The binder covered a surface of the bacterial Ada DNA repair metal-binding domain-containing protein made of two helices, nearby strands and the loops around them. Effects on binding, like the structures themselves, came from computation and not from experiment.

Target sequence: MEWQQSDAARWQAIVARDRGADGAFWYGVVTTGIYCRPHCPSRPRRENVRFFATPEAAQAAGMRPCRRCRPEREHDPCLTPA

Starting antibody Fv: VH: EVQLQESGPSLVKPSQTLSLTCSVTGDSITDISLSWIRKFPGNKLEYMGYISYDGSVKYHPSLKSRISITRDTSKNQYYLQLNSVTTEDTATYYCASGIRFVWGAGTTVTVSS VL: DIVLTQSPATLSVTPGDSVSLSCRASQSVYDNLHWYQQKSHESPRLLIKYASERMSGIPSRFSGSGSGTDFTLSINSVETEDFGMYFCQQGWEYPTTFGGGTKLEIK

Structure prediction before any mutation:
Amino acid sequence: MEWQQSDAARWQAIVARDRGADGAFWYGVVTTGIYCRPHCPSRPRRENVRFFATPEAAQAAGMRPCRRCRPEREHDPCLTPA
Amino acid sequence: EVQLQESGPSLVKPSQTLSLTCSVTGDSITDISLSWIRKFPGNKLEYMGYISYDGSVKYHPSLKSRISITRDTSKNQYYLQLNSVTTEDTATYYCASGIRFVWGAGTTVTVSS
Amino acid sequence: DIVLTQSPATLSVTPGDSVSLSCRASQSVYDNLHWYQQKSHESPRLLIKYASERMSGIPSRFSGSGSGTDFTLSINSVETEDFGMYFCQQGWEYPTTFGGGTKLEIK
Repeated sequence: MEWQQSDAARWQAIVARDRGADGAFWYGVVTTGIYCRPHCPSRPRRENVRFFATPEAAQAAGMRPCRRCRPEREHDPCLTPA
Repeated sequence: EVQLQESGPSLVKPSQTLSLTCSVTGDSITDISLSWIRKFPGNKLEYMGYISYDGSVKYHPSLKSRISITRDTSKNQYYLQLNSVTTEDTATYYCASGIRFVWGAGTTVTVSS
Repeated sequence: DIVLTQSPATLSVTPGDSVSLSCRASQSVYDNLHWYQQKSHESPRLLIKYASERMSGIPSRFSGSGSGTDFTLSINSVETEDFGMYFCQQGWEYPTTFGGGTKLEIK
């Protein structure tokens, strides 16, 4: 709920690697051009993070899907809790 | 730097298929995704769809029954096909790379009898 | 789909004037809003990405501000090479959408 209403809440979900945010948003890292699920193991810097409502929006912006969390797929291959 | 150039016929008859090519040149042109955008008379822009670096595609829902975006990575060329065109498909067509923030110069296509 | 409304449709100015171009979104796009310039017979050129991030090589007289639904592109002291079309684009949700444009023309 909070992650759907502000970027600050989305960032907190990324810091916490909150699996409950999966499917609510995606984030892109502008320095790498890679987009991820909120709970991805990566540790981006906030200033490089941008948010997207859908994987398709991130891909339309030219972002590539992360190989670790496979945000383009329906199933999350990263099954182990952080 | 990356450069994009659209090419194809400037006139297409109604009910036919519009076919365009986007040629990509420059250094560091591996692993790009490519979008097609069109600008109608009156300056309205419409995002048509993209082909991702892995060849997967996503189309605008209003076009999904008529559009095809493909590529030939050995030639660094990307293709747009739009089937069953009408005069309402008259527009300037652009290819663009989102991550490179580069657009082609565009090619104007008129659909008329 | 998210609708972007640009105003004014045409802005007639003298070189040296300072201007503001508006883009309003039908729903929040947060900061995922971009500004392009297109001059006659040229490719669209990205000026500002993510509301306020000026692209490398873009003169400092261009600046972007806003978030949510209301965005502004400002040009301080318009120069003759600045005349042309300006479009906003949202990248928050698919399909990505564009505004109707503002034509900046010489008075």

Binder residues carry the prefix H: or L: for the heavy or light chain, numbered sequentially along each; target residues have no prefix. Each design was compared with its parent, the best design up to that point.

## Design 1

H:G98F replaced a glycine that grazed A60 to G62, L:Y30F a tyrosine hydrogen-bonded to R10 and the Q4 backbone, and L:Y94T a tyrosine lying against E56, A57 and A60. The predicted effect was strongly negative. H:F98 met A61, but L:F30 lacked the hydrogen bonds and L:T94 no longer reached A60; either loss may have mattered.

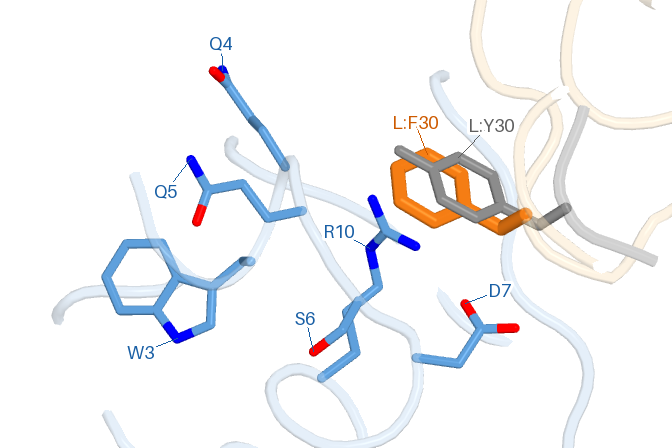
L:Y30F near Q4, Q5 and R10, with the old side chain gray, the new one orange and target residues blue. Only one of the repeated predictions is pictured each time, with dashes for its possible hydrogen bonds; only those that persist from model to model count as bonds in the text.

## Design 2

H:S52G removed a serine that skimmed Q59, while H:I99L altered a residue touching G62 and bonded backbone to backbone with A61. Predicted affinity was essentially unchanged, and the parent stayed. Leucine kept both interactions, as expected when the hydrogen bond uses only main-chain atoms.

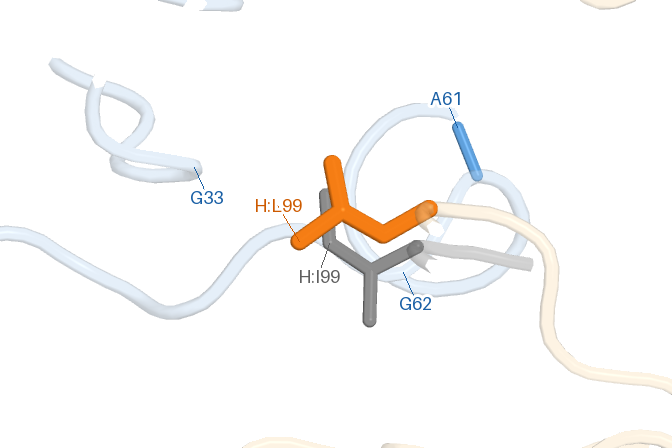
H:I99L beside A61 and G62.

## Design 3

H:D31Q replaced the salt-bridge partner of R64, and H:Y53W enlarged a ring resting on R64 and P65. This design was predicted to bind worse. Tryptophan packed similarly, while H:Q31 offered R64 only a backbone hydrogen bond. Design 2 had lost the same salt bridge without penalty, so the bulkier ring may have contributed.

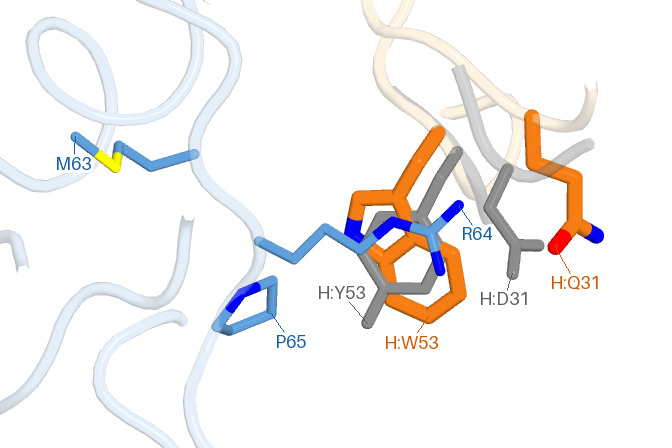
H:Y53W and H:D31Q near R64 and P65.

## Design 4

H:Y53F took the hydroxyl off that ring, and L:Y30N shortened the residue contacting Q4, Q5 and R10. The pair was computed to be favorable and was carried forward. Phenylalanine preserved the packing, and L:N30 hydrogen-bonded to D7, suggesting that a short polar group suited this charged helix.

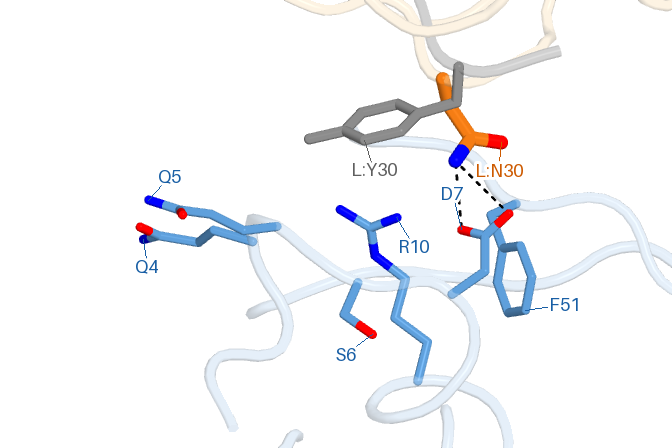
L:Y30N near Q4, Q5, D7 and R10.

## Design 5

H:F53S removed the ring from R64 and P65, and H:G98I added a branched side chain where glycine had brushed A61. Predicted affinity decreased sharply. The complex could not be modelled reliably, leaving lost packing and crowding as conjectures.

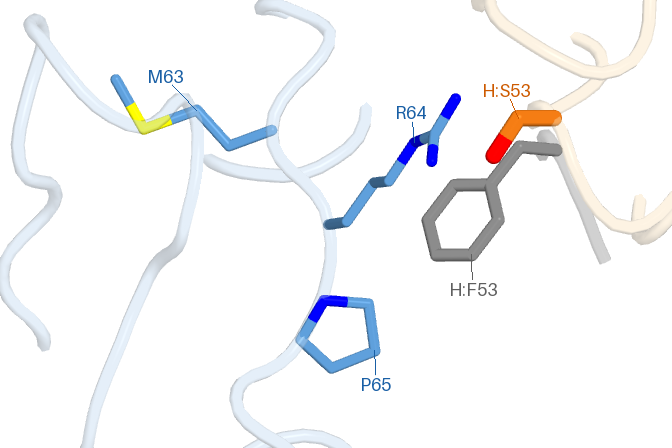
H:F53S near M63, R64 and P65.

## Design 6

H:S52Y enlarged the serine near Q59, L:W92Y exchanged the ring covering F51 to A53, and L:E93D shortened a glutamate at the fringe of A53, T54 and A57. Together they were predicted to boost binding, giving a new parent. H:Y52 lay against Q59 and P65 and hydrogen-bonded to the M63 backbone. L:Y92 kept the packing and a backbone bond to A53 while adding a hydrogen bond to R10, and L:D93 settled against A53. Any of these gains could have helped.

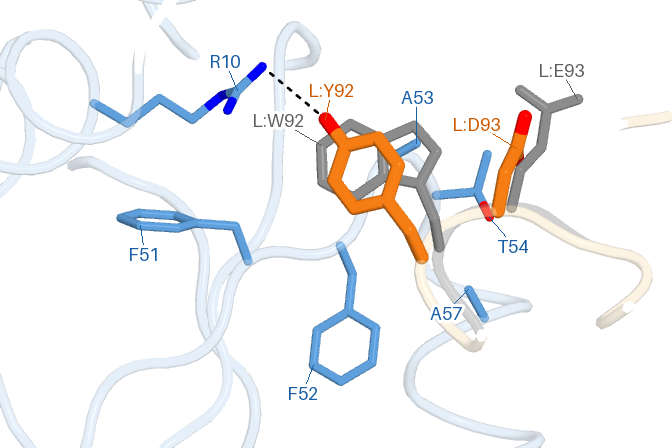
L:W92Y and L:E93D near R10, F51, F52 and A53.

## Design 7

H:Y50S truncated a tyrosine that covered Q59 and A60 and hydrogen-bonded to Q59; L:D31Y replaced an aspartate barely reaching R50. The combination was computed to be highly unfavorable. L:Y31 met D7, but H:S50 made no lasting contact, probably because serine was too short to reach the helix.

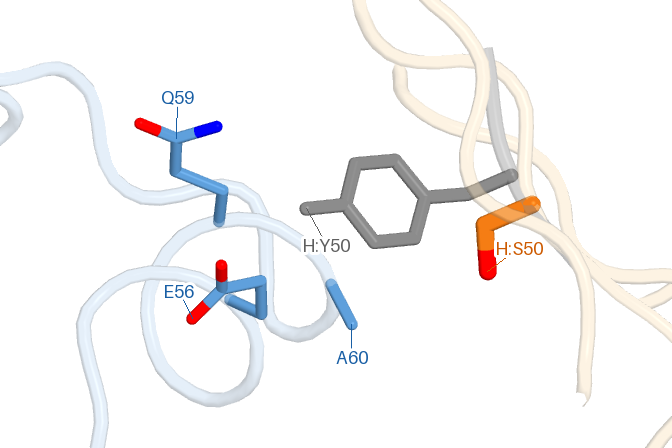
H:Y50S facing E56, Q59 and A60.

## Design 8

H:Y52N removed the ring contacting Q59, M63 and P65, and H:I99A trimmed the residue beside A61 and G62. The predicted effect was neutral, and the parent was retained. H:N52 only grazed Q59, and H:A99 touched G62 without the bond to A61. The lost contacts were apparently dispensable, which cautions against crediting H:Y52 for design 6.

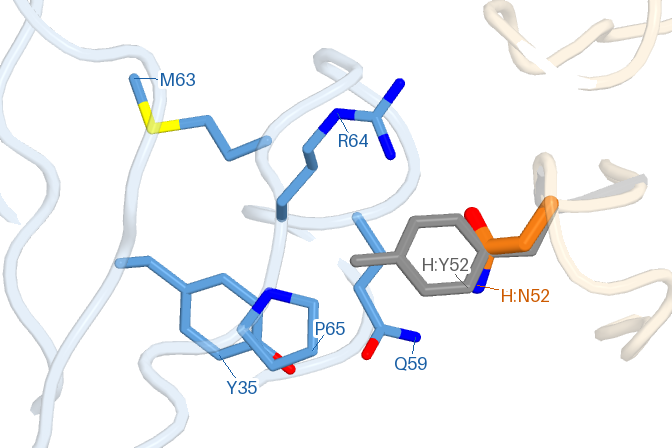
H:Y52N near Q59, M63 and P65.

## Design 9

H:Y50N replaced the tyrosine on Q59 and A60, and L:Y92I the one spanning R10 and F51 to A53. Binding was predicted to diminish greatly. H:N50 touched only A60, while L:I92 held F52 and the A53 backbone but lost R10 and F51. Both sites plausibly needed the reach of a ring.

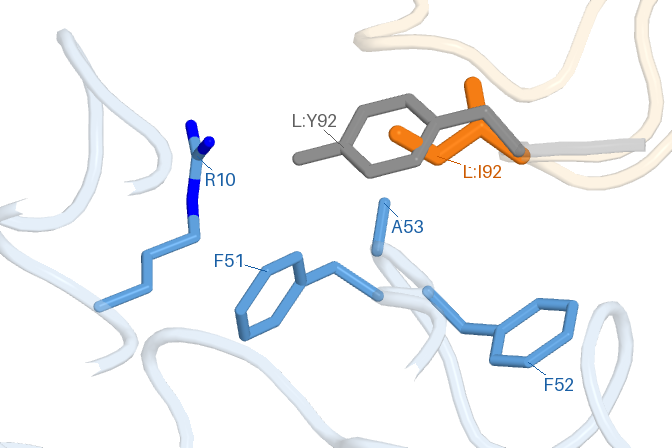
L:Y92I near R10, F51, F52 and A53.

## Design 10

H:F53D put an acid in place of the ring on R64, L:G91N filled out a glycine near F52 and A57, and L:Y92M replaced the tyrosine linking R10 with F51 to A53. The design was predicted to bind far worse. H:D53 formed a salt bridge with R64 and L:N91 bonded to the A57 backbone, but L:M92 lost R10 and F51. New polar bonds, which must compete with water, seemingly could not make up for the missing rings.

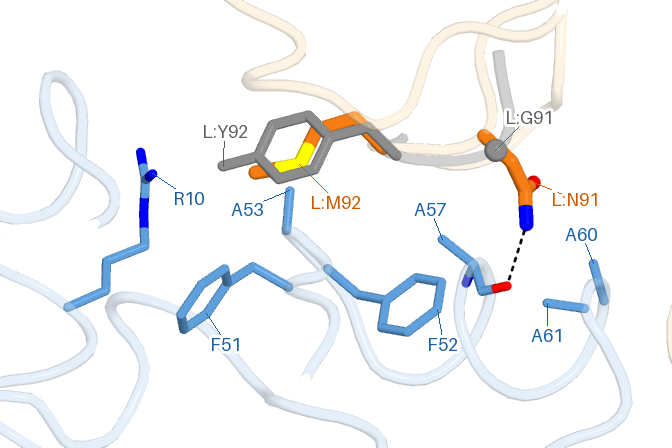
L:Y92M and L:G91N near R10, F51, F52 and A57.

## Design 11

H:I99R brought a charge beside A61 and G62, L:Y50L replaced a ring lying on V30 and R50, and L:D93Y enlarged the residue touching A53. Predicted affinity fell steeply. No dependable binding arrangement emerged, so contacts could not explain the result.

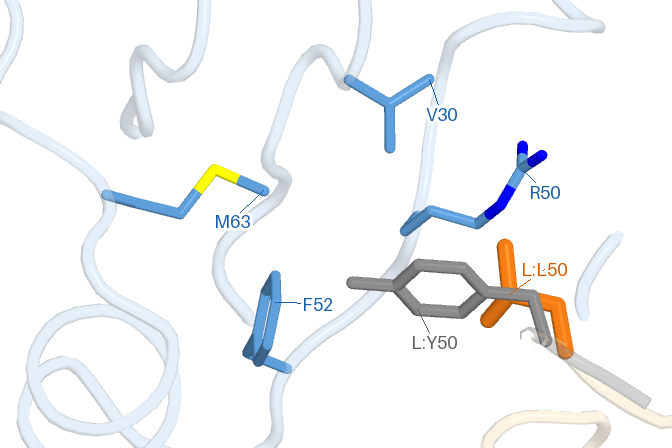
L:Y50L near V30 and R50, with the variant laid onto the parent's pose.

## Design 12

L:Y50Q and L:D93H revisited the contacts with V30 and R50 and with A53, while L:Y94W enlarged the ring on E56, A57 and A60. The predicted effect was markedly negative. L:H93 still touched A53, but L:Q50 lost V30 and L:W94 lost A57. Since designs 11 and 12 both altered L:Y50 and L:D93, either residue may have been important.

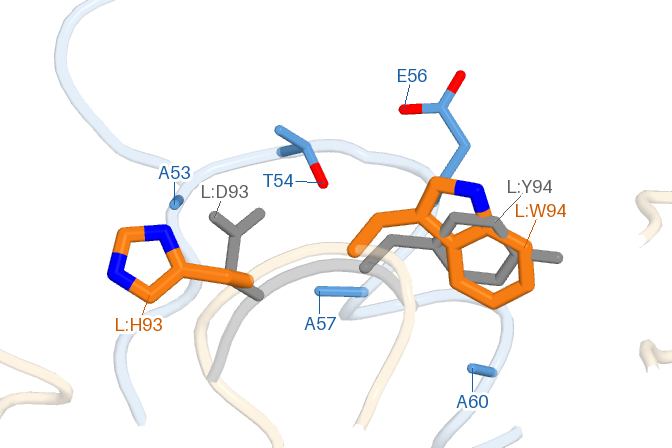
L:Y94W and L:D93H near A53, E56, A57 and A60.

## Design 13

H:Y50N and H:Y52N together removed the rings covering Q59, A60 and P65. This was computed to be very unfavorable. Asparagine at H:50 still hydrogen-bonded to Q59 but did not pack there, and H:N52 touched only Q59. Because design 8 had tolerated H:Y52N, the loss of the H:Y50 ring was the likelier cause.

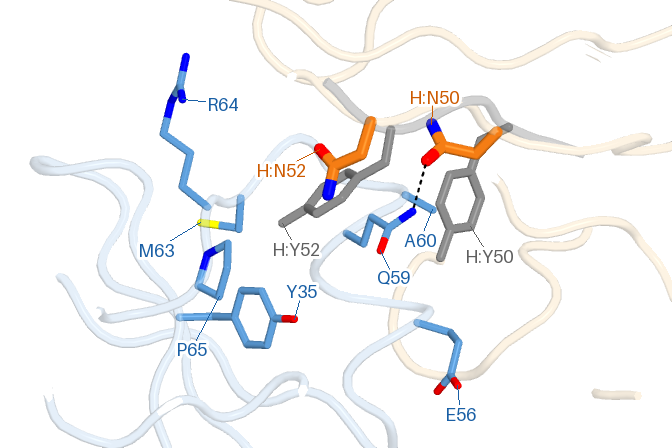
H:Y52N and H:Y50N near Q59, A60 and P65.

## Design 14

H:Y50W tried a larger ring on Q59 and A60, and H:G98K a long, charged side chain where glycine skirted A60 to G62. Much weaker binding was predicted. H:W50 kept A60 but lost Q59, suggesting that aromatic character alone was insufficient. H:K98 met A61, where there may have been little room for it.

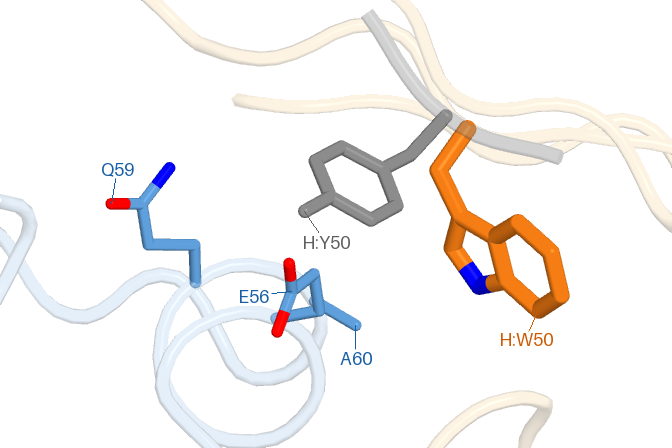
H:Y50W facing E56, Q59 and A60.

## Design 15

H:F53Q replaced the ring on R64, and L:N30Q lengthened the amide that touched D7 and hydrogen-bonded to R10. Predicted affinity decreased substantially. H:Q53 packed against R64 and bonded to it, while L:Q30 kept R10 but lost D7. As in design 10, a polar bond to R64 may have been a poor exchange for the ring.

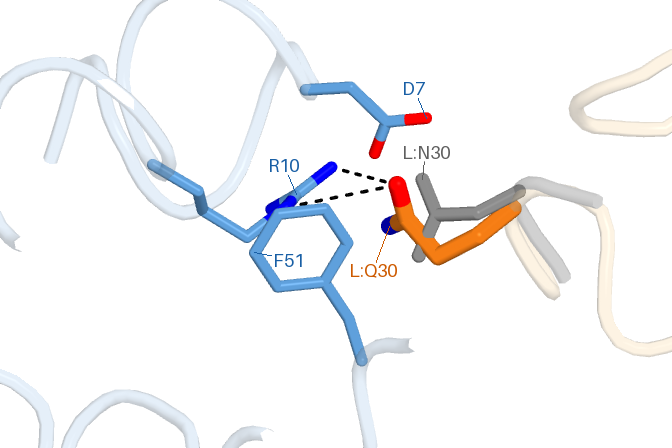
L:N30Q near D7 and R10.

## Design 16

H:G98A added a methyl group beside A60 to G62, and L:N30S shortened the residue between D7 and R10. The design was predicted to bind better and became the parent. H:A98 packed against A61, and L:S30 hydrogen-bonded to D7. Phenylalanine, isoleucine and lysine at H:98 had all accompanied large predicted losses, so a methyl may have been about all that fitted, though the two substitutions were not separated.

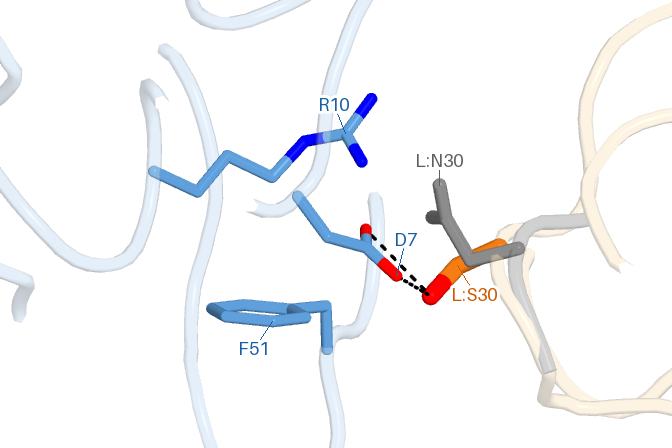
L:N30S near D7 and R10.

## Design 17

H:S35E lengthened a serine at the edge of A60, and L:Y94F removed the hydroxyl from the ring on E56 and A60. Predicted binding barely changed, so neither was kept. H:E35 remained marginal and L:F94 touched only E56, suggesting that the hydroxyl was not essential.

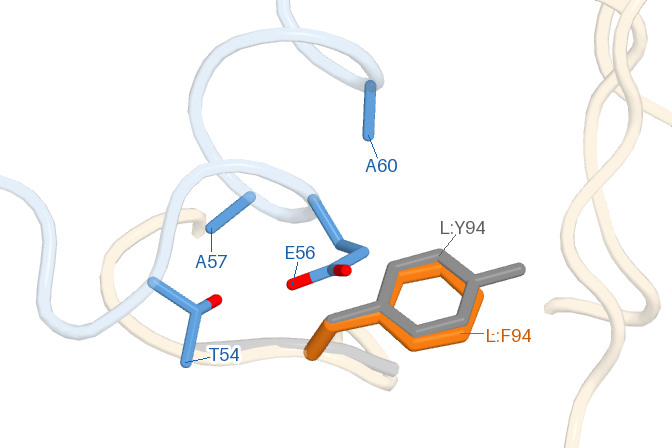
L:Y94F near E56 and A60.

## The final design and the target's preferences

Design 16 was the best overall, carrying H:S52Y, H:Y53F, H:G98A, L:Y30S, L:W92Y and L:E93D. Its interface was modelled with confidence, and it was predicted to bind far better than the starting antibody.

Final sequence: VH: EVQLQESGPSLVKPSQTLSLTCSVTGDSITDISLSWIRKFPGNKLEYMGYIYFDGSVKYHPSLKSRISITRDTSKNQYYLQLNSVTTEDTATYYCASAIRFVWGAGTTVTVSS VL: DIVLTQSPATLSVTPGDSVSLSCRASQSVSDNLHWYQQKSHESPRLLIKYASERMSGIPSRFSGSGSGTDFTLSINSVETEDFGMYFCQQGYDYPTTFGGGTKLEIK

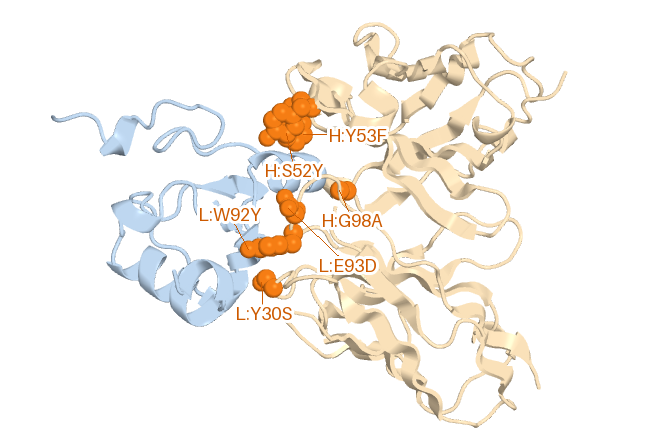
The whole final complex, with the target pale blue, the binder pale orange and side chains differing from the start as orange spheres.

The predictions favored an interface carried by medium-sized aromatic rings: tyrosine at H:50 on Q59 and A60, phenylalanine at H:53 on R64, tyrosine at L:92 between R10 and F51 to A53, and tyrosine or phenylalanine at L:94 on E56. They also favored keeping L:Y50 on V30 and R50, and L:D93 on A53. Small residues suited two other sites, alanine at H:98 against A61 and serine or asparagine at L:30 near D7. H:52 was permissive, and H:99 accepted leucine or alanine.

The predictions argued against bulk at H:98, against trading the main rings for polar or aliphatic side chains, even ones that gained a bond, and against tryptophan at H:50, H:53 or L:94. Because substitutions were always made in groups, these preferences remained inferences, best supported at H:50.